Biochemist: A histidine on a helix of the copper chaperone CopZ lies within reach of both chains of an antibody Fv.

The target, CopZ, reads: MTAETDTPQTTDSCCSPAGSCHGGAADVRIEPTAQTTAVYEVKGMTCGHCEGAVSSEIAEIAGVTSVEAVAATGQVTVTSEAPLTEEAVRAAVDEAGYELVGRTA

The starting Fv reads: VH: QVQLQQSGPRLVRPSQTLSLTCAISGDSISSEYAENSWIRQSPSRGLEWLGRTRLIISWKNDYAVSVKSRITVNPDTSRNQFTLQLNSVTPEDTALYYCAREEFANYDDYRSYWGQGTLVTVSS VL: QSALTQPASVSGSPGQSITISCTGTSSDIGGYGYVSWYQQHPDKAPKVLLYDNTKRPSGVSSRFSGSKSGNTASLTISGLQAEDQADYHCSSYERHNLLVFGGGTKLTVL

Structure prediction before any mutation:
Amino acid sequence: MTAETDTPQTTDSCCSPAGSCHGGAADVRIEPTAQTTAVYEVKGMTCGHCEGAVSSEIAEIAGVTSVEAVAATGQVTVTSEAPLTEEAVRAAVDEAGYELVGRTA
Amino acid sequence: QVQLQQSGPRLVRPSQTLSLTCAISGDSISSEYAENSWIRQSPSRGLEWLGRTRLIISWKNDYAVSVKSRITVNPDTSRNQFTLQLNSVTPEDTALYYCAREEFANYDDYRSYWGQGTLVTVSS
Amino acid sequence: QSALTQPASVSGSPGQSITISCTGTSSDIGGYGYVSWYQQHPDKAPKVLLYDNTKRPSGVSSRFSGSKSGNTASLTISGLQAEDQADYHCSSYERHNLLVFGGGTKLTVL
């Protein structure tokens, strides 16, 4: 895009330099920001509150835009503005009371 | 058929440690993703969840904020039981103590088992 | 000092429907949720009637149903019977996946 999409010349407090608050620019449409999707395997999710606990904690990681935890498969799909560290995801899963086996995709 | 049998003292003096045991029969404590919990009941406070232990990849324990500085809940897999230790008890810890096991086999196959209850009095 | 608020008592006549409320906050019922309901007869351990807000364990009568709206969950007992006279408790998971209970409700069947 043009240099004016580098709108950060102003210090508008609602936009961070991280780009999560892009100004409306030429090559930017109503589409969401660039997204990264990762799939994790989490042990111990066998019920509704299990899925909710994992989803809630992961959703609190900065940059996460959606979380889908599926107890039947043990898979948790996370969409975020930037790649998450395994350490951050593991901490969130541990806080929810479950265990991260690893990343599967 | 799973059953939970509690044991432990009925009288504990203030400042001592309350120790209770919940023995599981009819299944292994390790055979399911299950939550093994202690809950107590008193007229003034109703039911109060104290904490749990559960096996995921490893044993994980969680405790109610109100007691977390004084409580330990541990599995004993060799005896197929789990325990409660509550340190530094006061008369406010007088209650009917229950153990419970909730099995979450899948979202349609929930089972719950409770021990018979142990009335513990904390007094001099 | 229960985390969740229930009425101390409710009453109903045989054949009627009654509802017991359980009110919490956005940190438990209103946010995280997963409410359970328990029936407790005198000198007996509690028995789970409902879990995950609305689900019934195998063997629990469909006369027991649950609902949740905002920060309040409700247990409804339809076709009230004399043996339904008992204490009823609610619980909810809260935002850190710990469990909190309501104060209990004594149901009298008149």
């Amino acid at each position: 895009m043009t240099a004016e999409t580098d709108t950060p010349q102003t210090t508008d407090s609602c936009c961070s330099p991280a780009g999560s608050c892009h100004g409306g620019a030429a090559d930017v449409r109503i589409e969401p920001t660039a997204q990264t999707t990762a799939v994790y395997e989490v042990k111990g999710m066998t019920c509704g509150h299990c899925e909710g606990a994992v989803s809630s904690e992961i959703a609190e990681i900065a940059g996460v835009t959606s979380v889908e935890a599926v107890a039947a498969t043990g898979q948790v799909t996370v969409t975020s503005e930037a790649p998450l560290t395994e350490e951050a995801v593991r901490a969130a899963v541990d806080e929810a009371g479950y265990e991260l086996v690893g990343r599967t995709a | 058929q799973v059953q939970l049998q509690q044991s432990g003292p009925r009288l504990v003096r203030p400042s001592q440690t309350l120790s209770l045991t919940c023995a599981i029969s009819g299944d292994s404590i390790s055979s399911e993703y299950a939550e093994n919990s202690w809950i107590r009941q008193s007229p003034s406070r109703g039911l109060e969840w104290l904490g749990r232990t559960r096996l995921i990849i490893s044993w994980k324990n969680d405790y109610a904020v109100s007691v977390k500085s004084r409580i330990t809940v541990n599995p004993d897999t060799s005896r197929n039981q789990f325990t409660l230790q509550l340190n530094s008890v006061t008369p406010e810890d007088t209650a009917l103590y229950y153990c419970a096991r909730e099995e979450f086999a899948n979202y349609d196959d929930y089972r719950s088992y409770w021990g018979q209850g142990t009335l513990v009095t904390v007094s001099s | 000092q229960s985390a969740l608020t229930q009425p101390a008592s409710v009453s109903g006549s045989p054949g009627q429907s009654i509802t017991i409320s359980c009110t919490g906050t956005s940190s438990d019922i209103g946010g995280y949720g997963y409410v359970s309901w328990y029936q407790q007869h005198p000198d007996k351990a509690p028995k789970v009637l409902l879990y995950d807000n609305t689900k019934r364990p195998s063997g629990v009568s469909s006369r027991f149903s649950g609902s949740k709206s905002g920060n309040t969950a409700s247990l409804t007992i339809s076709g009230l019977q004399a043996e339904d006279q008992a204490d009823y408790h609610c619980s909810s998971y809260e935002r850190h996946n710990l469990l909190v209970f309501g104060g209990g409700t004594k149901l009298t069947v008149l």

How do they meet?

Structural biologist: Every structure and binding outcome here is computed, with nothing measured. Numbering runs sequentially along each chain; binder residues carry VH or VL, and the rest belong to CopZ. That histidine, His49, hydrogen-bonds to VH Glu35 and VL Tyr93, with VH Phe104 and VL Tyr34 against it. CDR-H2 covers the stretch from Gly97 to Glu99, while VL lies along the helix as far as Glu60.

Biochemist: What does the first round give, with isoleucine in place of VH Ala105 in CDR-H3?

Structural biologist: Predicted binding is improved, and this becomes the working design. Alanine has no lasting contact and isoleucine only grazes Thr46, so the benefit is probably indirect. The Fv shifts, and VH Tyr107 gains hydrogen bonds to Glu51 and the Ala71 backbone. VH Arg54 trades its bonds with Gly97 and Tyr98 for one to the Ala96 backbone.

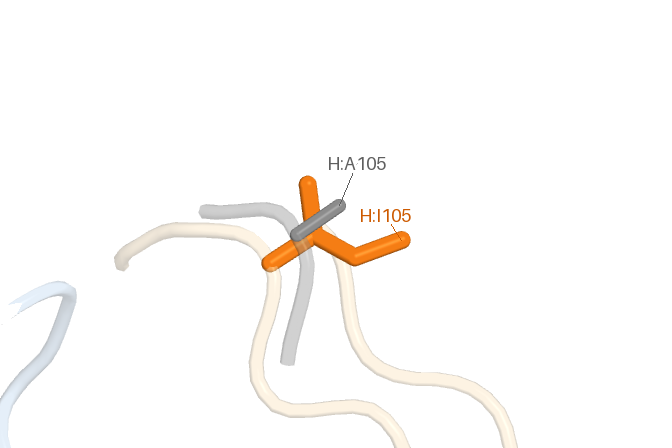
Isoleucine (orange) in place of VH Ala105 (gray), with the old binder overlaid on the new pose and no target residue (blue elsewhere) near enough to draw. In every panel, a dashed line is a polar contact in that particular model; the discussion ignores those that don't recur across predictions.

Biochemist: And lysine in place of VH Ile56, in CDR-H2?

Structural biologist: Computed binding goes up, so the lysine stays. Isoleucine rests against Gly97 and Tyr98, while lysine in this model keeps only Gly97. New hydrogen bonds elsewhere may explain the gain: VH Lys60 reaches the Asp94 backbone, and VL His96 reaches Glu57. A positive charge may also suit this acidic stretch of CopZ.

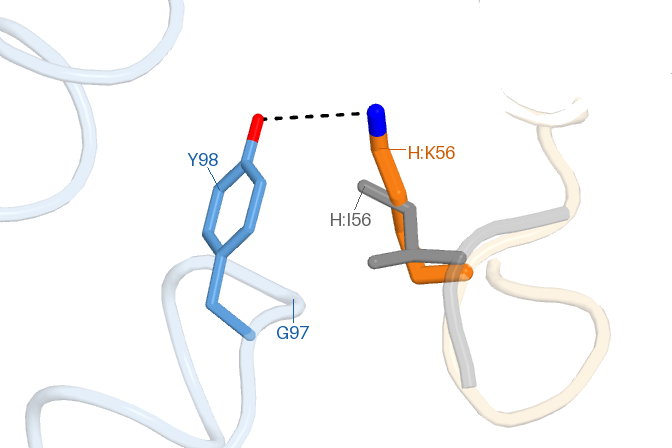
Lysine in place of VH Ile56, beside target Gly97 and Tyr98.

Biochemist: What about valine in place of VH Phe104, in CDR-H3?

Structural biologist: The predicted effect is strongly negative, and phenylalanine is retained. Valine preserves the backbone hydrogen bond to Thr46 and the contact with Cys47, but loses His49. The pose moves, and VH Glu35 also lets go of His49. I infer that the large aromatic ring helps seat the histidine in a way that a short, branched side chain cannot.

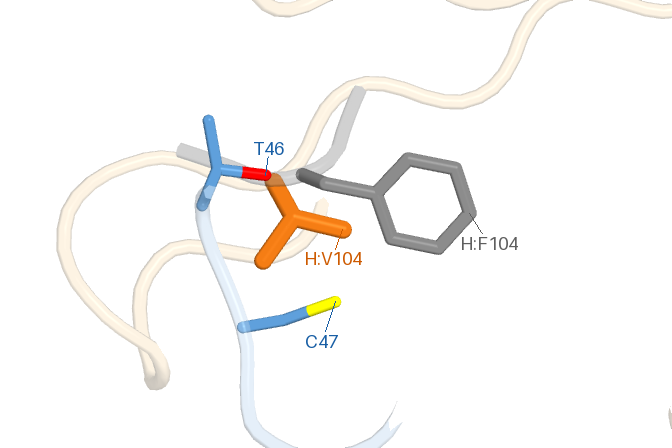
Valine in place of VH Phe104, near target Thr46 and Cys47, with the old binder overlaid on the new pose.

Biochemist: In CDR-L3, how does lysine in place of VL Arg95 fare?

Structural biologist: Predicted binding is essentially unchanged, so the working design keeps arginine. Lysine still lies against Glu60 but lacks arginine's salt bridge to it, suggesting that this bridge contributes little overall.

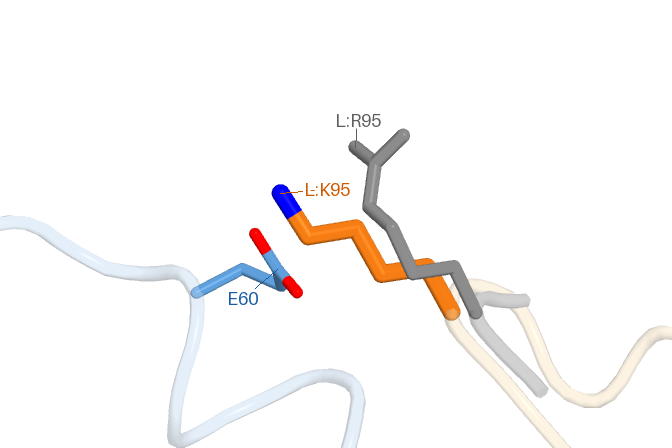
Lysine in place of VL Arg95, beside target Glu60.

Biochemist: What happens with aspartate in place of VH Glu35, in CDR-H1?

Structural biologist: Computed binding goes down, and glutamate stays. Glutamate both touches and hydrogen-bonds to His49, whereas aspartate, one methylene shorter, hardly reaches it. VL Asn97 picks up a bond to the histidine, apparently without making up the loss. Since the charge is the same, reach seems to matter.

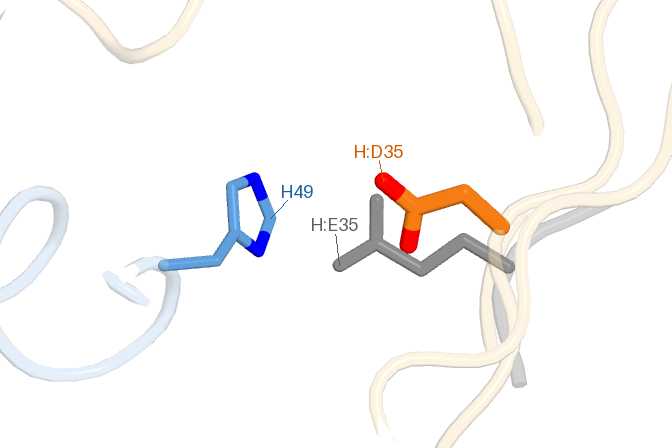
Aspartate in place of VH Glu35, beside target His49.

Biochemist: And aspartate in place of VL Tyr93, in CDR-L3?

Structural biologist: The predicted effect is positive, and the substitution joins the working design. By this stage the tyrosine merely leans on His49, while aspartate hydrogen-bonds to it. A carboxylate is a good acceptor for an imidazole NH, which plausibly explains the gain. VL Tyr32 also settles against Ser55 and Ser56.

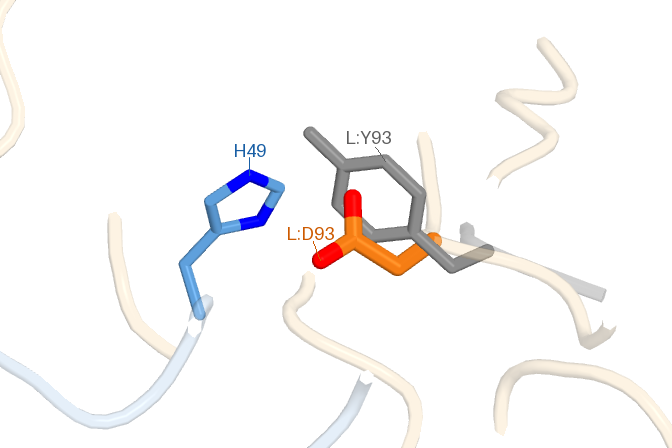
Aspartate in place of VL Tyr93, beside target His49.

Biochemist: What does asparagine in place of VH Glu35 do?

Structural biologist: It sharply reduces predicted binding and is set aside. The hydrogen bond to His49 gives way to a glancing contact, and VH Tyr107 loses its bonds to Glu51 and Ala71. Asparagine is both shorter than glutamate and neutral, so it may lack the charge as well as the reach.

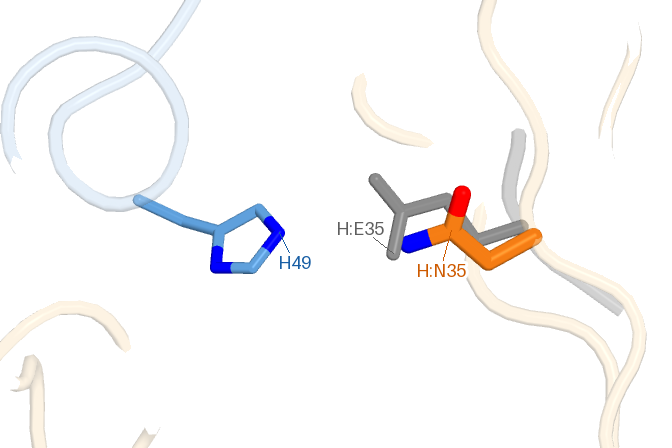
Asparagine in place of VH Glu35, beside target His49.

Biochemist: How about serine in place of VL Arg95?

Structural biologist: Computed binding holds about level, and arginine remains. Serine only brushes Ser56 and Glu60. With both the salt bridge and the positive charge gone, neither looks essential here, perhaps because water competes well for such charged groups.

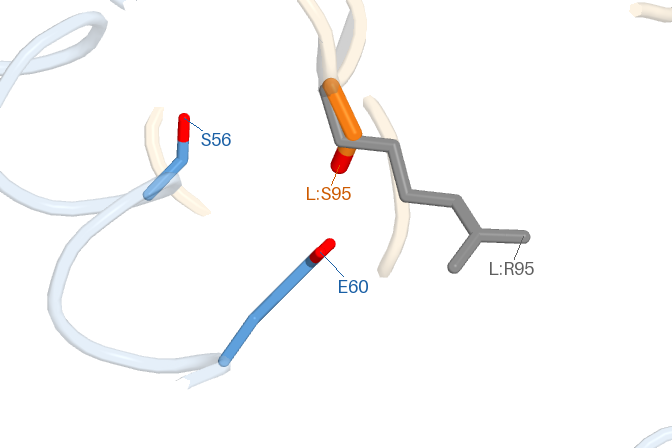
Serine in place of VL Arg95, near target Ser56 and Glu60, with the old binder overlaid on the new pose.

Biochemist: Back in CDR-H3, what comes of glutamine in place of VH Asn106?

Structural biologist: Predicted binding is reduced, so asparagine is kept. It lightly touches Thr46 and Cys47, and glutamine skims only Thr46. The neighbouring VH Tyr107, however, loses its bonds to Glu51 and Ala71. The extra length may disturb how the loop sits, even though VL Tyr34 gains a bond to Glu51.

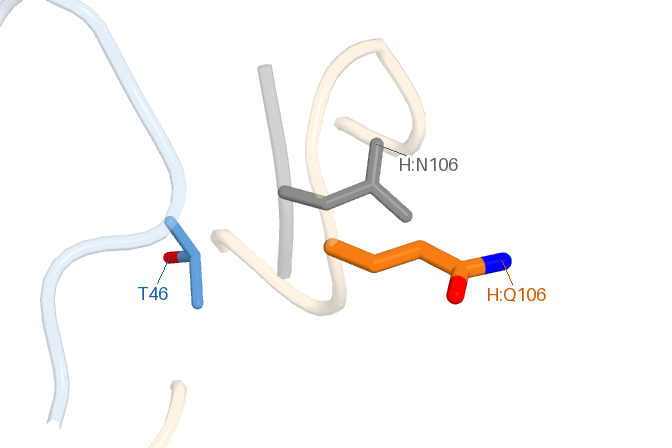
Glutamine in place of VH Asn106, near target Thr46, with the old binder overlaid on the new pose.

Biochemist: And tyrosine in place of VL Arg95?

Structural biologist: Computed binding goes down steeply, and tyrosine is dropped. It loses the Glu60 bridge and scarcely meets Ser56. Lysine and serine give up that bridge harmlessly, so the bulky ring is the likelier cause. Its influence seems to spread, as VL Asp93 loses its bond to His49 and VL Tyr32 leaves Gly52.

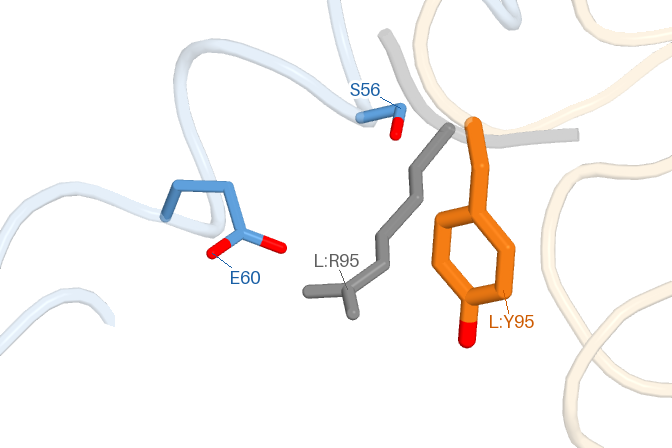
Tyrosine in place of VL Arg95, near target Ser56 and Glu60.

Biochemist: What about threonine in place of VH Glu35?

Structural biologist: The predicted effect is large and negative, so glutamate stays. Threonine makes no stable contact with CopZ, and VH Tyr107 loses its bonds to the Ala71 and Ala72 backbone. All three shorter replacements forfeit the His49 hydrogen bond, which points to a need for glutamate's length.

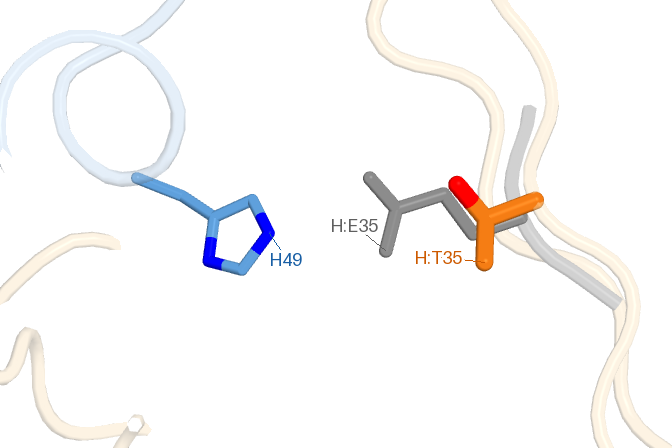
Threonine in place of VH Glu35, with target His49.

Biochemist: How does the round with lysine in place of VL His96, in CDR-L3, turn out?

Structural biologist: Predicted binding is greatly reduced, and the histidine is retained. Its side chain hydrogen-bonds to Glu57 and Glu60, and its backbone to Glu57. Lysine rests against Glu57 and Glu95 without those bonds, and VH Glu35 loses His49 as well. This acidic patch appears to reward hydrogen-bond geometry more than positive charge alone.

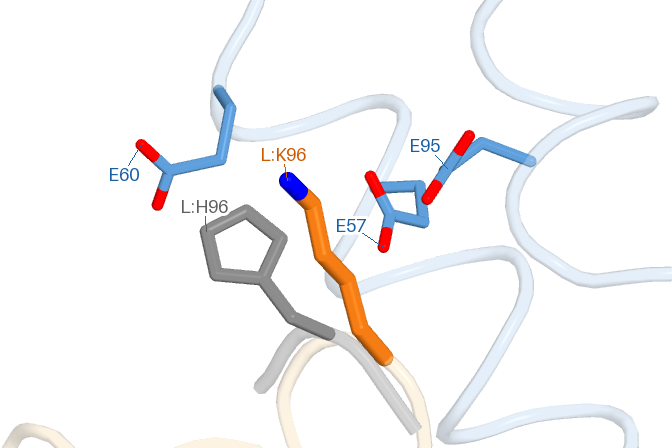
Lysine in place of VL His96, among target Glu57, Glu60 and Glu95.

Biochemist: And serine in place of VH Asn106?

Structural biologist: The predicted effect is roughly neutral, leaving the working design as it is. Serine makes the same faint contacts with Thr46 and Cys47 as asparagine. Set beside glutamine, this suggests the position tolerates a smaller side chain more readily than a longer one.

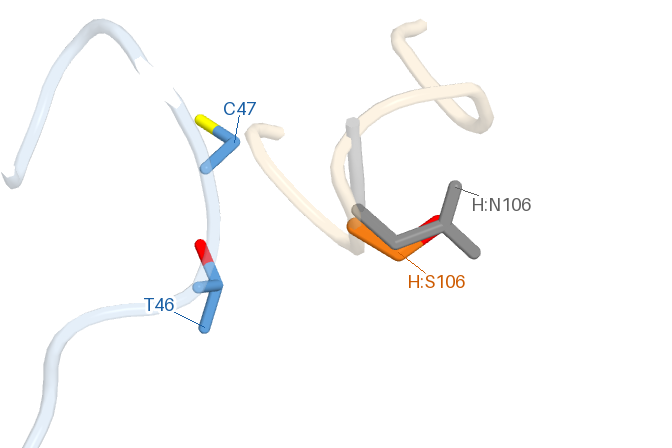
Serine in place of VH Asn106, near target Thr46 and Cys47.

Biochemist: Next door in CDR-H3, what does arginine in place of VH Tyr107 give?

Structural biologist: Computed binding goes down, so tyrosine stays. It lies against Cys47, Glu51, Ala71 and Ala72, hydrogen-bonding to Glu51 and both alanine backbones. Arginine replaces all that with a salt bridge to Glu51, which apparently cannot repay the loss of the ring's broad fit.

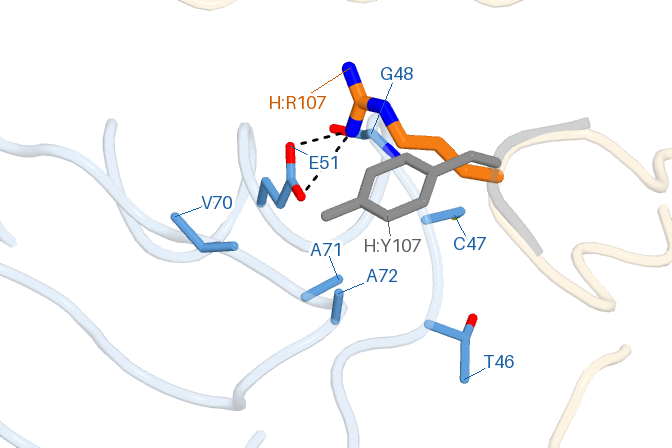
Arginine in place of VH Tyr107, with target residues including Cys47, Glu51, Ala71 and Ala72.

Biochemist: What about aspartate in place of VH Arg54, in CDR-H2?

Structural biologist: Predicted binding is much reduced, and arginine is kept. Its hydrogen bond to the Ala96 backbone disappears, aspartate finds no steady partner, and VH Tyr107 loses its bonds to Glu51 and Ala71. A short carboxylate cannot donate to a backbone carbonyl, and the acidic surface nearby may repel it.

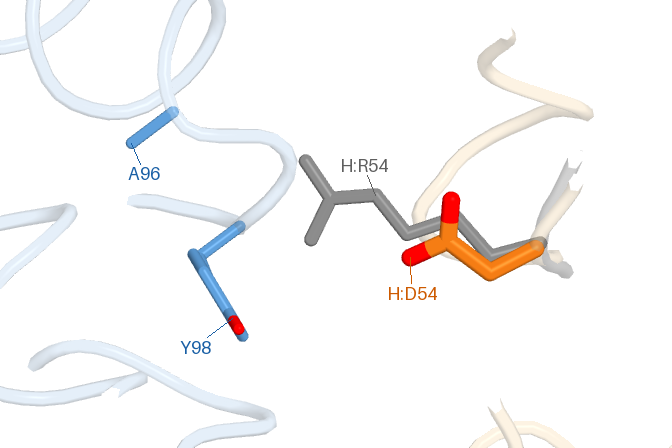
Aspartate in place of VH Arg54, with target Ala96 and Tyr98.

Biochemist: In the same loop, how does valine in place of VH Ile57 do?

Structural biologist: It leaves predicted binding about unchanged, and isoleucine remains. Both sit against Glu99, so isoleucine's extra carbon seems to add little.

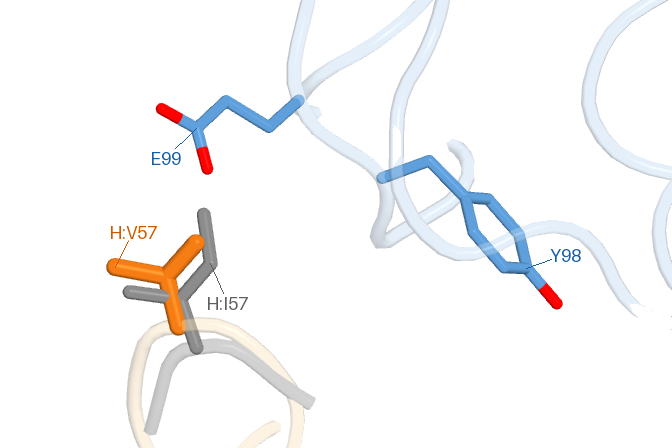
Valine in place of VH Ile57, near target Tyr98 and Glu99.

Biochemist: And serine in place of VL Tyr32, in CDR-L1?

Structural biologist: Computed binding goes far down, and the substitution is not kept. Tyrosine spans Gly52, Ser55 and Ser56, while serine covers only Gly52. VH Tyr107 again loses its bonds to Glu51 and Ala71. Those small helix residues probably leave a shallow surface that takes a broad ring to cover.

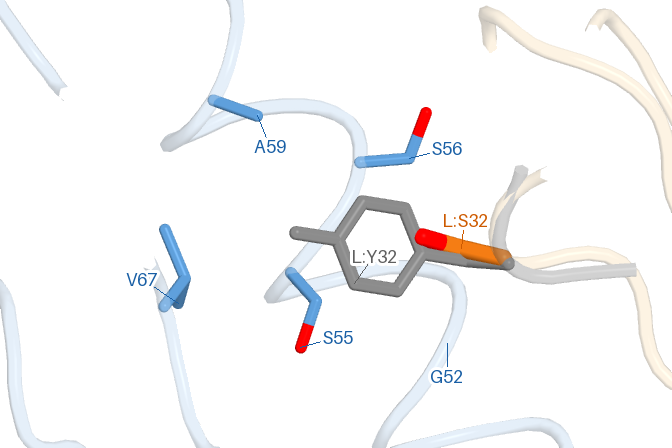
Serine in place of VL Tyr32, with target residues including Gly52, Ser55 and Ser56.

Biochemist: Which design comes out best overall?

Structural biologist: The one with isoleucine in place of VH Ala105, lysine in place of VH Ile56 and aspartate in place of VL Tyr93. Its predicted binding is greatly improved over the start, and its interface is modelled with confidence.

It reads: VH: QVQLQQSGPRLVRPSQTLSLTCAISGDSISSEYAENSWIRQSPSRGLEWLGRTRLKISWKNDYAVSVKSRITVNPDTSRNQFTLQLNSVTPEDTALYYCAREEFINYDDYRSYWGQGTLVTVSS VL: QSALTQPASVSGSPGQSITISCTGTSSDIGGYGYVSWYQQHPDKAPKVLLYDNTKRPSGVSSRFSGSKSGNTASLTISGLQAEDQADYHCSSDERHNLLVFGGGTKLTVL

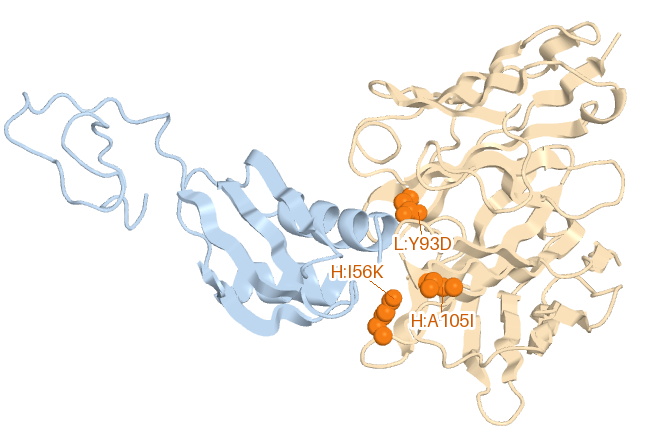
The whole final complex, with CopZ pale blue, the Fv pale orange and the side chains that differ from the start as orange spheres.

Biochemist: So what does CopZ want from a binder?

Structural biologist: The predictions favor surrounding His49 with two carboxylates, VH Glu35 and VL Asp93, and the ring of VH Phe104. They favor tyrosines nearby, VH Tyr107 across Glu51, Ala71 and Ala72, and VL Tyr32 along the helix. They also favor well-placed hydrogen-bond donors, VL His96 for Glu57 and Glu60, and VH Arg54 for the Ala96 backbone. VH Ile105 and VH Lys56 seem to help indirectly.

There is latitude for valine at VH 57, serine at VH 106, and lysine or serine at VL 95. The models argue against shortening VH Glu35, shrinking the rings of VH Phe104 or VL Tyr32, reversing the charge of VH Arg54, lengthening VH Asn106, or putting tyrosine at VL 95. And although the site is acidic, they favor keeping the fitted hydrogen bonds of VH Tyr107 and VL His96 over trading them for a positive charge.